# Changing a nanobody against HxlR

The target is the HTH-type transcriptional activator HxlR, from Eubacteriales.

Target sequence: MNDERKDKSINTHLQYLLKVIGGKWKLPILCILTKKEVVRFNELKRELNGITNMSLSNCLQELEQYKIVKRIQYLEMPPRVEYSLTENSKKLIPSLKGLSDWAKEQIEIDDED

Starting nanobody, numbered sequentially along the chain: QVKLEESGGGSVQTGGSLRLTCAASGRTSSIIIMGWFRQAPGKEREFVSGITSSGSRTGYADSVKGRFTISRDNAKNTVDLQMNSLKPEDTAIYYCAAGVLLYDESDSGEQTYWGQGTQVTVSS

Computed backbone of the complex, before any changes:
């Protein structure tokens, strides 16, 4: 019976997931990147109501450190810095869409009260 | 704030050389790129050369490749432009520029600061 082994594997995988993309802002950031493919800092800031510049900067830095997001700086003035999902992280897109779709339905259930 | 001061401009004959220096002061840790632009009378300001603070990447306009060299002294927060084999068409006001990312609550994340400019004149 592999049920105990599956439970341990799921818990380990979820702990890693929370380490890498957990918190208030990282999932919303990733969802924007699935829709827009390439974004700049201020574009993310405008779409993430209530996020501070420091929080957004820290989230992007951590996502880059974990290789979930890539950062490209161009030799331009004004400076141009772009963020996108890494090729491996694009595998998250179906899962992020599924989570978003589930959340949309749950919100509608809550609003019917 | 970032402040930029240019020096090294002047007059030379065709084929001569000049070295421009730009010194940055203030919130220099926010600088991610520095470079040079130039503006001839009646023309738009154009890119000449740039250098990143990370990775030490450099770029040049096609019109100056092979003749101009950009370099950076990280300890002094200065950027130099060595201009060799100068031509009359290089005559312009040369502006230092710094590209800055600011993550303060009050500022946008992407800004450009400009120096006052220094005149370079290349005579026939």
């Amino acid at each position: 019976m592999n049920d105990e082994r599956k439970d341990k594997s799921i818990n380990t995988h979820l702990q890693y997931l929370l380490k890498v993309i957990g918190g208030k802002w990282k999932l919303p950031i990733l969802c924007i990147l699935t829709k827009k493919e390439v974004v700049r800092f201020n574009e993310l800031k405008r779409e993430l109501n209530g996020i501070t510049n420091m929080s957004l900067s820290n989230c992007l830095q951590e996502l880059e450190q974990y290789k979930i997001v890539k950062r490209i700086q161009y030799l331009e003035m004004p400076p141009r810095v772009e963020y996108s999902l890494t090729e491996n992280s694009k595998k998250l897109i179906p899962s992020l869409k599924g989570l978003s779709d589930w959340a949309k339905e749950q919100i509608e259930i809550d609003d019917e009260d | 704030q970032v402040k930029l001061e240019e020096s090294g401009g002047g007059s030379v004959q065709t084929g001569g050389s000049l070295r421009l220096t730009c010194a940055a002061s203030g919130r220099t840790s926010s600088i991610i790129i520095m470079g040079w632009f130039r503006q001839a009378p009646g023309k738009e300001r154009e890119f000449v050369s740039g250098i990143t603070s990370s990775g030490s990447r450099t770029g040049y306009a096609d019109s100056v490749k092979g003749r101009f060299t950009i370099s950076r002294d990280n300890a002094k927060n200065t950027v130099d432009l060595q201009m060799n084999s100068l031509k009359p068409e290089d005559t312009a006001i040369y502006y230092c520029a710094a590209g800055v990312l600011l993550y303060d609550e009050s500022d946008s994340g992407e800004q450009t600061y400009w120096g006052q400019g220094t005149q370079v004149t290349v005579s026939s």

All structures here are computer models of the target with its binder, and all outcomes are predictions drawn from them, not measurements.

## Trial 1: Leu102Asn/Thr112Leu

Problem: In the binder's CDR3 loop, Leu102 has no lasting target contact, while Thr112 rests against target Met77. What happens with Leu102Asn/Thr112Leu?

Solution: The pair is predicted to be tolerated, without gain, so the starting design remains the parent sequence. Asn102 forms a backbone hydrogen bond to target Asn53, Leu112 meets target Met77 and Pro78, and binder Glu105 pairs with target Lys45. Binder Tyr103 leaves target Phe41, which may offset these additions.

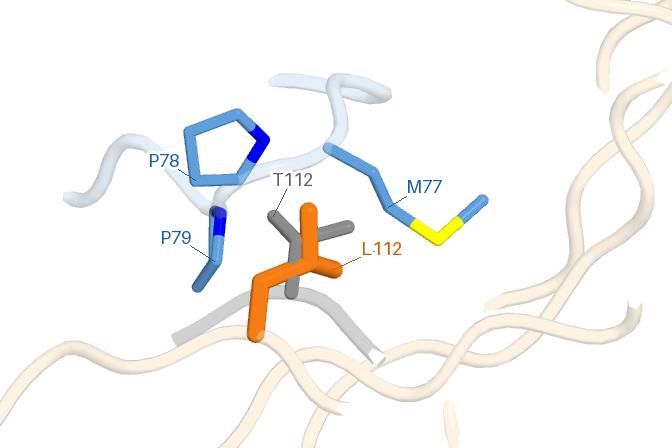
Thr112Leu beside target Met77, Pro78 and Pro79, with the old side chain gray, the new one orange and target residues blue. Each close-up shows one of several predicted models, with close polar atoms joined by dashes; the description keeps to bonds found in a majority of the models.

## Trial 2: Ser54Leu

Problem: Binder Ser54, in CDR2, makes no persistent contact with the target. Does a larger, nonpolar side chain, Ser54Leu, matter here?

Solution: Predicted binding is essentially unchanged, and the parent sequence stays. Leucine finds no steady partner either, so it probably buries little extra surface.

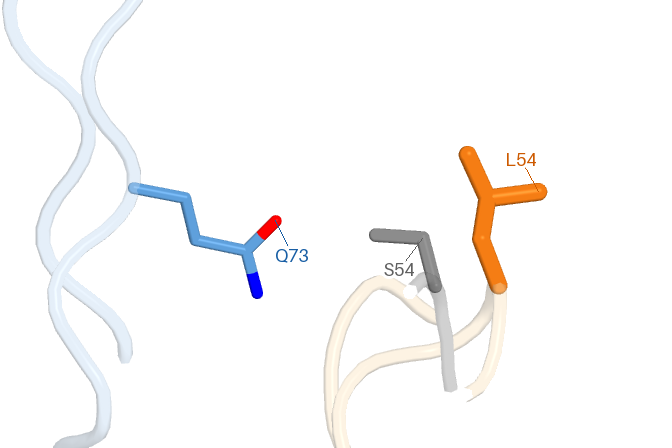
Ser54Leu, shown with target Gln73.

## Trial 3: Gly99Trp/Gly109Asn

Problem: In CDR3, Gly99 grazes target Met77 and Pro79, and Gly109 grazes target Asn42. What follows when Gly99Trp/Gly109Asn gives both a side chain?

Solution: The variant is expected to be a weaker binder and is dropped. It has no reliable modeled placement, so contacts cannot explain why. Either change could crowd the interface or restrict the loop.

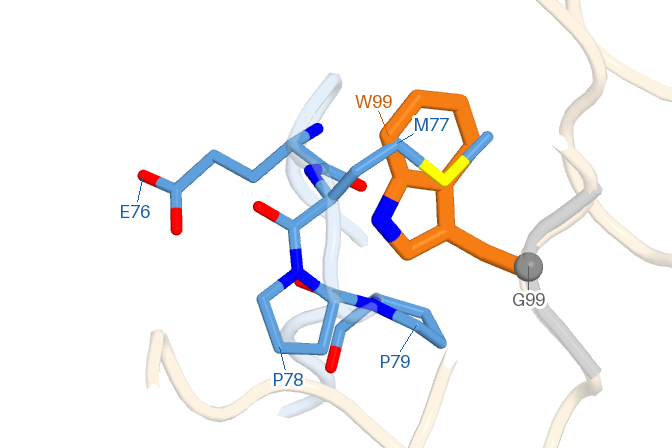
Gly99Trp laid onto the parent's pose, near target Glu76, Met77, Pro78 and Pro79.

## Trial 4: Ile51Leu/Gly99Leu

Problem: Ile51 in CDR2 only brushes target Leu75, as binder Gly99 does target Met77 and Pro79. How does Ile51Leu/Gly99Leu fare?

Solution: It is predicted to bind more tightly and becomes the parent sequence. Leu51 stays peripheral, while Leu99 settles against target Pro79 and Arg80. The binder's framework adds contacts, with Phe37, Arg45 and Phe47 meeting target Pro79, Met77 and Leu75, respectively. Binder Ile32 and Ile33 lose some, including Ile32's backbone hydrogen bond to target Gln73. Leu99 plausibly fills space that glycine leaves empty, although neither change is tested alone.

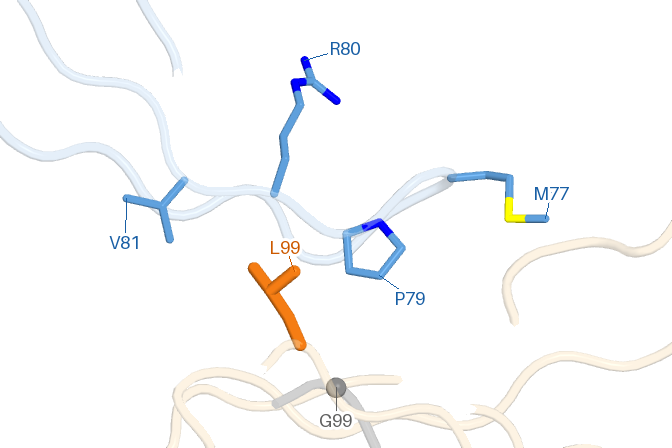
Gly99Leu with target Met77, Pro79, Arg80 and Val81.

## Trial 5: Ile32Tyr/Leu102Gln

Problem: Ile32 in CDR1 now skims target Arg71, Gln73 and Val81, and the backbone of binder Leu102 hydrogen-bonds to target Asn53. What does Ile32Tyr/Leu102Gln do?

Solution: The changes are predicted to be tolerated but no better, and are not kept. Tyr32 leans on target Val81, while binder Tyr103 loses target Ser57. Gln102 retains the bond to Asn53, presumably because it needs only the backbone.

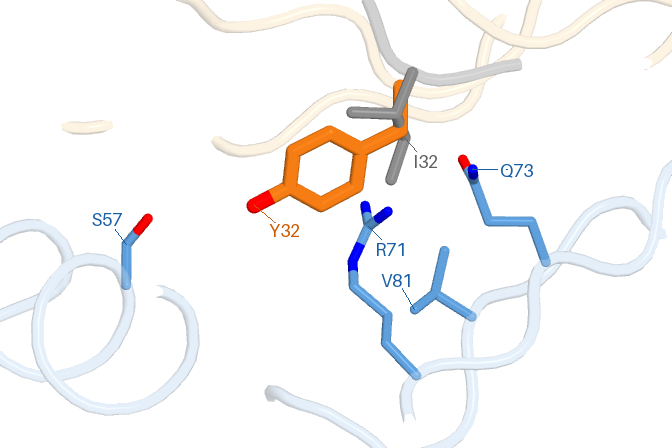
Ile32Tyr with target Ser57, Arg71, Gln73 and Val81.

## Trial 6: Ile33Gly/Leu102Asn

Problem: Ile33 in CDR1 lies against target Leu75, and binder Leu102 has its backbone bond to target Asn53. Ile33Gly/Leu102Asn removes one side chain and makes the other polar. Which way does binding go?

Solution: The pair is predicted to stabilize the complex greatly, and both changes enter the parent sequence. Gly33 makes only glancing contact with target Gln73, as does Asn102 with Asn53. Binder Ile32 regains its backbone bond to Gln73, while binder Arg45 leaves target Met77. Glycine may let CDR1 settle better, but the contacts hardly account for so large a gain, and the credit belongs to the pair.

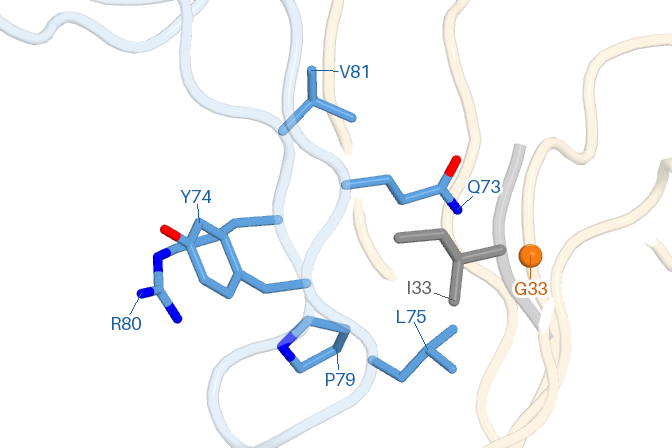
Ile33Gly with target Gln73, Leu75, Pro79 and their neighbors.

## Trial 7: Leu51Trp

Problem: Binder Leu51 sits just within reach of target Leu75. What is the effect of a much larger side chain, Leu51Trp?

Solution: The change is predicted to be damaging, so leucine stays. Tryptophan still scarcely reaches Leu75. Binder Thr52 gains contact with that residue, but binder Phe37 loses target Glu76, and binder Arg57 loses its hydrogen bond to the backbone of target Gln73. The bulky double ring may displace its neighbors.

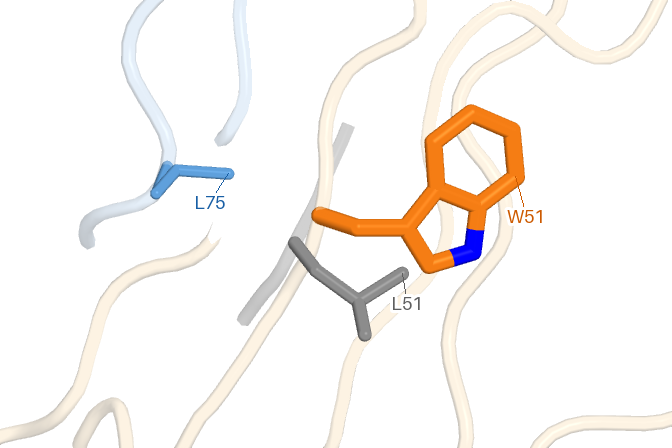
Leu51Trp with target Leu75.

## Trial 8: Leu51Ile/Glu110Ser

Problem: Glu110 in CDR3 forms a salt bridge with target Arg40 and hydrogen-bonds to the backbone of target Val81, while its own backbone bonds to target Asn42. Binder Leu51 brushes target Leu75. What comes of Leu51Ile/Glu110Ser?

Solution: A far weaker binder is expected, and the parent sequence stands. No dependable pose emerges. Serine is short and uncharged, so losing the salt bridge is a likely cause, though the return to Ile51 may contribute.

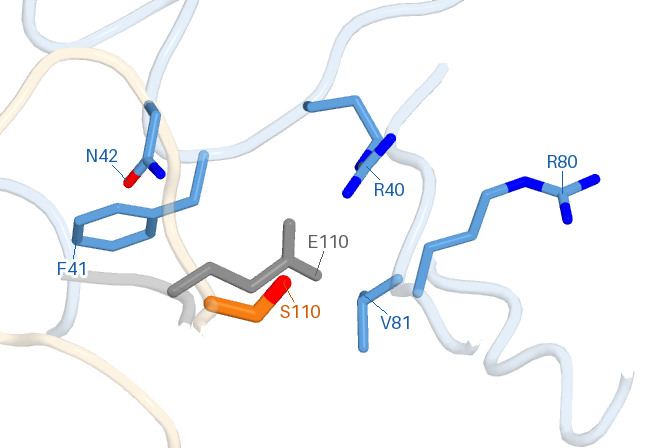
Glu110Ser laid onto the parent's pose, with target residues including Arg40, Asn42 and Val81.

## Trial 9: Glu105Tyr/Ser108Thr

Problem: Glu105 in CDR3 makes a salt bridge with target Lys45, rests on target Thr52 and Asn53, and hydrogen-bonds to the latter's backbone. Binder Ser108 lightly touches target Asn42 and Asn53. How does Glu105Tyr/Ser108Thr compare?

Solution: This variant is predicted to bind more weakly and is set aside. Thr108 keeps the same light contacts, but Tyr105 has no stable partner. The loss of glutamate's charge pairing and hydrogen bond is the likelier explanation.

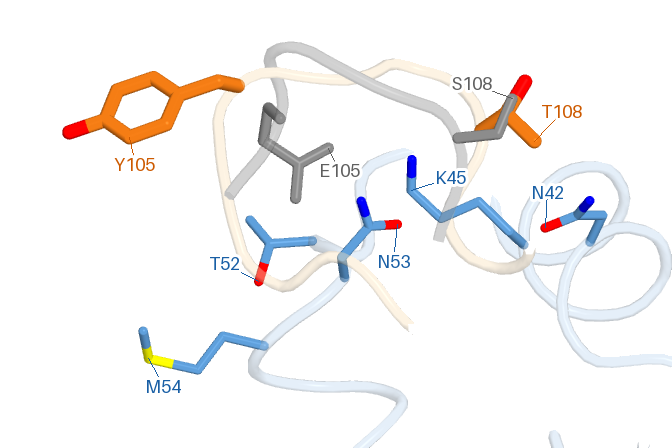
Glu105Tyr/Ser108Thr with target Asn42, Lys45, Thr52, Asn53 and Met54.

## Trial 10: Gly50Ser/Tyr103Phe

Problem: Gly50 in CDR2 grazes target Leu75, and Tyr103 in CDR3 lies against target Ser57. Gly50Ser/Tyr103Phe adds a hydroxyl at one site and removes one at the other. What is the net effect?

Solution: The pair is predicted to destabilize the complex severely and is discarded. Yet Ser50 hydrogen-bonds to the backbone of Leu75, and Phe103 contacts target Met54 as well as Ser57. These contacts do not explain the loss.

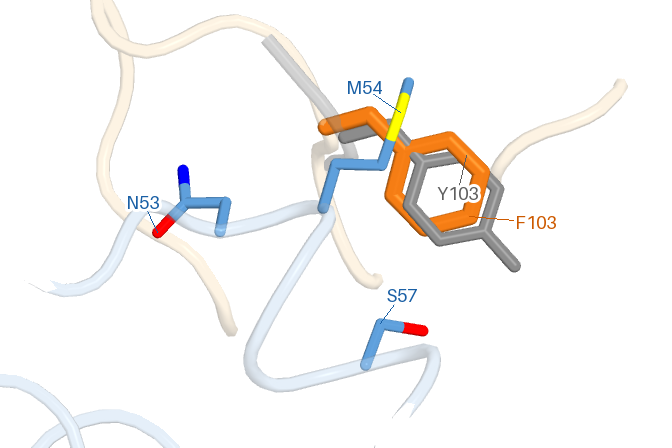
Tyr103Phe with target Asn53, Met54 and Ser57.

## Trial 11: Tyr103Leu/Glu110Lys

Problem: Binder Tyr103 contacts target Ser57, and binder Glu110 links target Arg40, Asn42 and Val81. What happens when Tyr103Leu/Glu110Lys replaces the ring and reverses the charge?

Solution: The combination is predicted to be highly damaging and is not adopted. The model cannot place it with confidence. Lysine would bring a positive charge toward Arg40, making repulsion plausible, but this trial cannot separate the two changes.

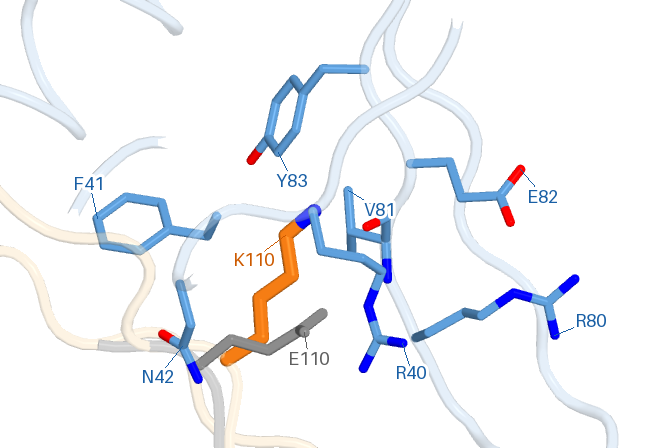
Glu110Lys laid onto the parent's pose, with target Arg40, Asn42, Val81 and surrounding residues.

## Trial 12: Leu51Trp/Thr58Phe

Problem: In CDR2, both Leu51 and Thr58 lie at the fringe of target Leu75. How do two aromatic side chains, Leu51Trp/Thr58Phe, perform?

Solution: The variant is predicted to bind much more weakly, so neither is kept. Trp51 remains marginal, and Phe58 has no lasting target contact. Binder Thr52 and Tyr103 gain contacts with target Leu75 and Met54, respectively, but binder Arg57 again loses its bond to target Gln73. That repeat suggests the same disturbance as with Leu51Trp alone.

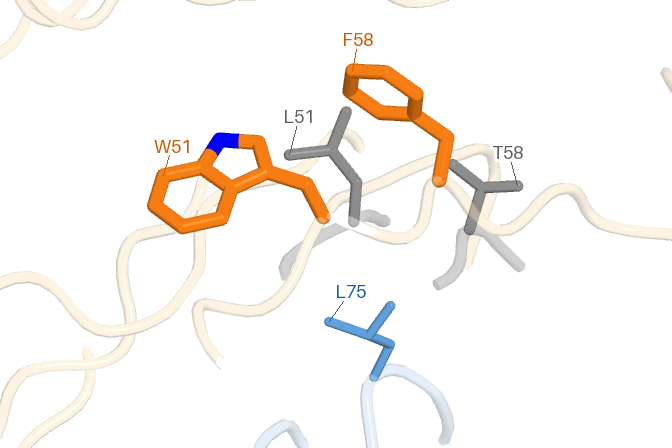
Leu51Trp/Thr58Phe with target Leu75.

## Trial 13: Leu51Phe/Ser108Ala

Problem: Binder Leu51 skims target Leu75, and binder Ser108 skims target Asn42 and Asn53. Does Leu51Phe/Ser108Ala shift the balance?

Solution: Both changes together are predicted to be tolerated, with no advantage, and the parent sequence is retained. The faint contacts persist. Position 51 apparently accommodates a single ring more readily than tryptophan, and the hydroxyl at 108 seems dispensable.

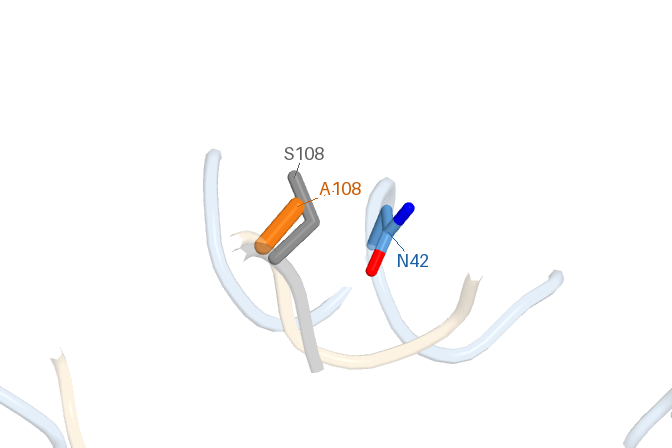
Ser108Ala with target Asn42.

## Trial 14: Glu110Gln

Problem: Binder Glu110 pairs with target Arg40 and hydrogen-bonds with target Asn42 and Val81. Glu110Gln preserves its size and polarity while removing its charge. What should we expect?

Solution: This single change is predicted to destabilize the complex sharply, and glutamate stays. No trustworthy pose is found. Because glutamine is so similar in shape, the negative charge facing Arg40 is probably what matters, consistent with the serine and lysine variants.

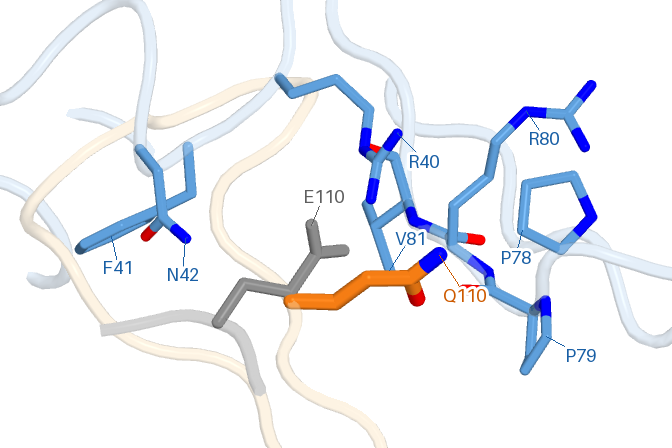
Glu110Gln laid onto the parent's pose, with target residues including Arg40, Asn42, Arg80 and Val81.

## Trial 15: Gly33Ala/Glu105Leu

Problem: Binder Gly33 just reaches target Gln73, while binder Glu105 engages target Lys45, Thr52 and Asn53. Where does Gly33Ala/Glu105Leu lead?

Solution: It is expected to be a much weaker binder and is dropped. Its placement is too uncertain to read contacts from. Leucine cannot form the salt bridge, and alanine may crowd CDR1; either or both could be responsible.

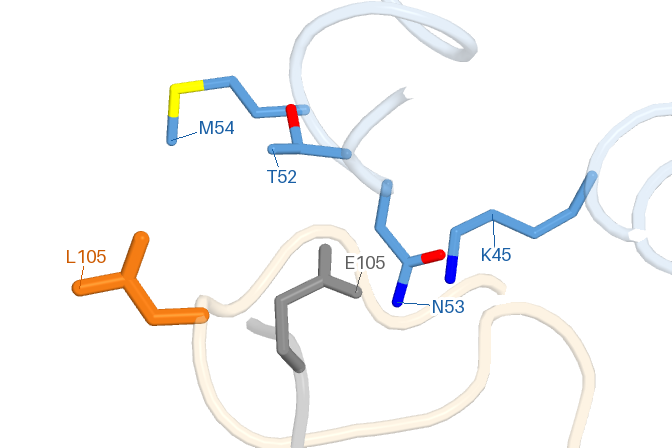
Glu105Leu with target Lys45, Thr52, Asn53 and Met54.

## Trial 16: Gly59Tyr/Leu99Asp

Problem: Gly59 in CDR2 brushes target Leu75, and binder Leu99 nestles against target Gln73, Pro79 and Arg80. Gly59Tyr/Leu99Asp adds a ring and puts an acid near that arginine. How does the complex respond?

Solution: The pair is predicted to be strongly damaging, leaving the parent sequence in place. There is no reliable pose to inspect. Aspartate may sacrifice nonpolar packing and be costly to bury, though tyrosine might also lack room.

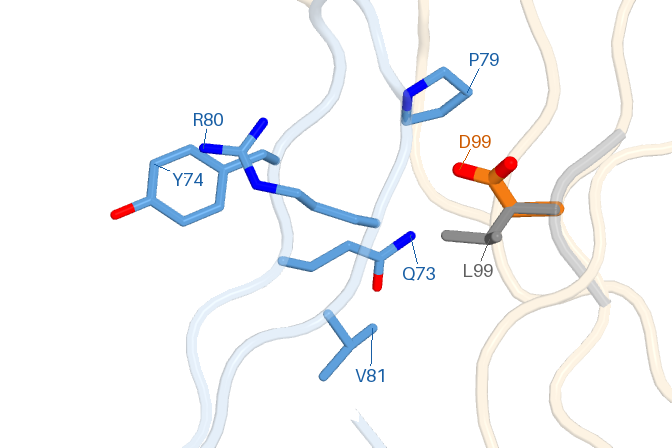
Leu99Asp laid onto the parent's pose, with target Gln73, Tyr74, Pro79, Arg80 and Val81.

## Trial 17: Leu101Ile

Problem: Leu101 in CDR3 sits against target Phe41. Does moving the side chain's branch, Leu101Ile, make a difference?

Solution: The variant is predicted to bind about as tightly, and leucine is kept. Isoleucine also contacts Phe41, suggesting that either nonpolar shape suits the ring.

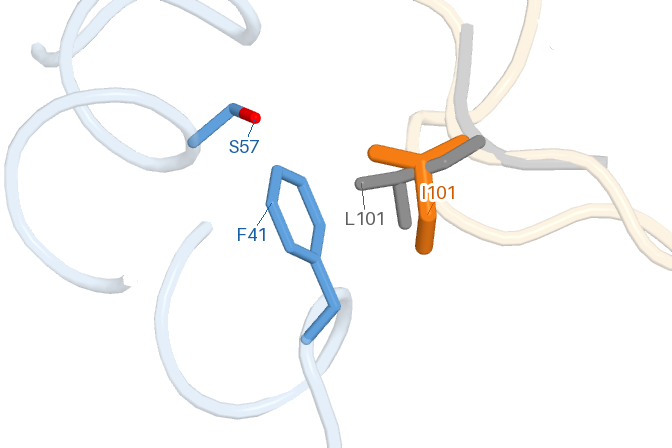
Leu101Ile with target Phe41 and Ser57.

## Trial 18: Tyr103Leu

Problem: Binder Tyr103 rests on target Ser57. What does Tyr103Leu do on its own?

Solution: The change is predicted to be advantageous and joins the parent sequence. Leu103 fits against target Met54, and their backbones form a hydrogen bond, while binder Ile32 loses its packing against target Gln73. Tyrosine and phenylalanine can also reach Met54, so the benefit may come from a smaller side chain letting the backbones meet. This points to Glu110Lys as the liability in trial 11.

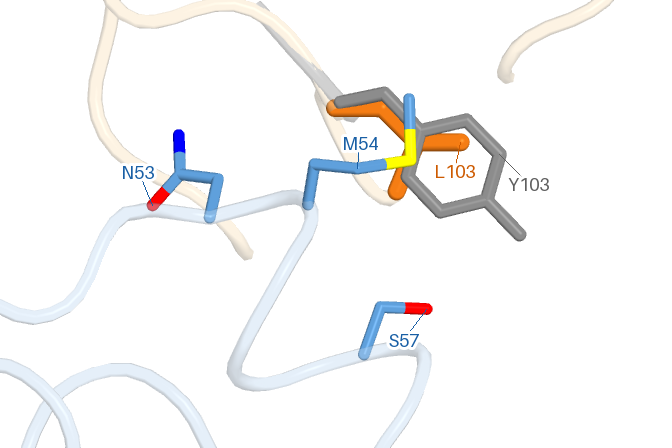
Tyr103Leu with target Asn53, Met54 and Ser57.

## The resulting design

The best design carries Ile33Gly/Ile51Leu/Gly99Leu/Leu102Asn/Tyr103Leu. It is predicted to bind far more tightly than the starting nanobody, with a confidently modeled interface.

Final sequence: QVKLEESGGGSVQTGGSLRLTCAASGRTSSIIGMGWFRQAPGKEREFVSGLTSSGSRTGYADSVKGRFTISRDNAKNTVDLQMNSLKPEDTAIYYCAALVLNLDESDSGEQTYWGQGTQVTVSS

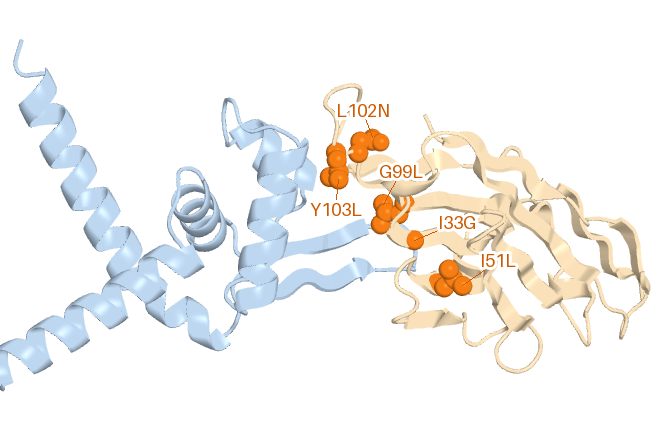
The whole final complex, with the target pale blue, the binder pale orange and side chains that differ from the start as orange spheres.

## What HxlR wants from a binder

The predictions favor two glutamates in CDR3: Glu110 facing target Arg40, and Glu105 facing target Lys45. The evidence is clearest at 110, where even glutamine is predicted to be very damaging.

They also favor medium-sized nonpolar side chains in that loop: leucine at 99 against target Pro79 and Arg80, leucine or isoleucine at 101 against target Phe41, and leucine at 103 against target Met54. The CDR3 backbone supplies hydrogen bonds to target Asn42, Asn53 and Met54.

Elsewhere, the binder's framework aromatics Phe37, Phe47 and Trp114 cover the target loop from Leu75 to Pro79, and binder Ile32 and Arg57 hydrogen-bond with target Gln73. Glycine at binder position 33 is favored together with asparagine at 102.

The predictions argue against removing either negative charge or placing tryptophan at 51. Less directly, since they come from paired changes, they discourage tryptophan or aspartate at 99 and larger side chains at 33, 50, 58, 59 and 109.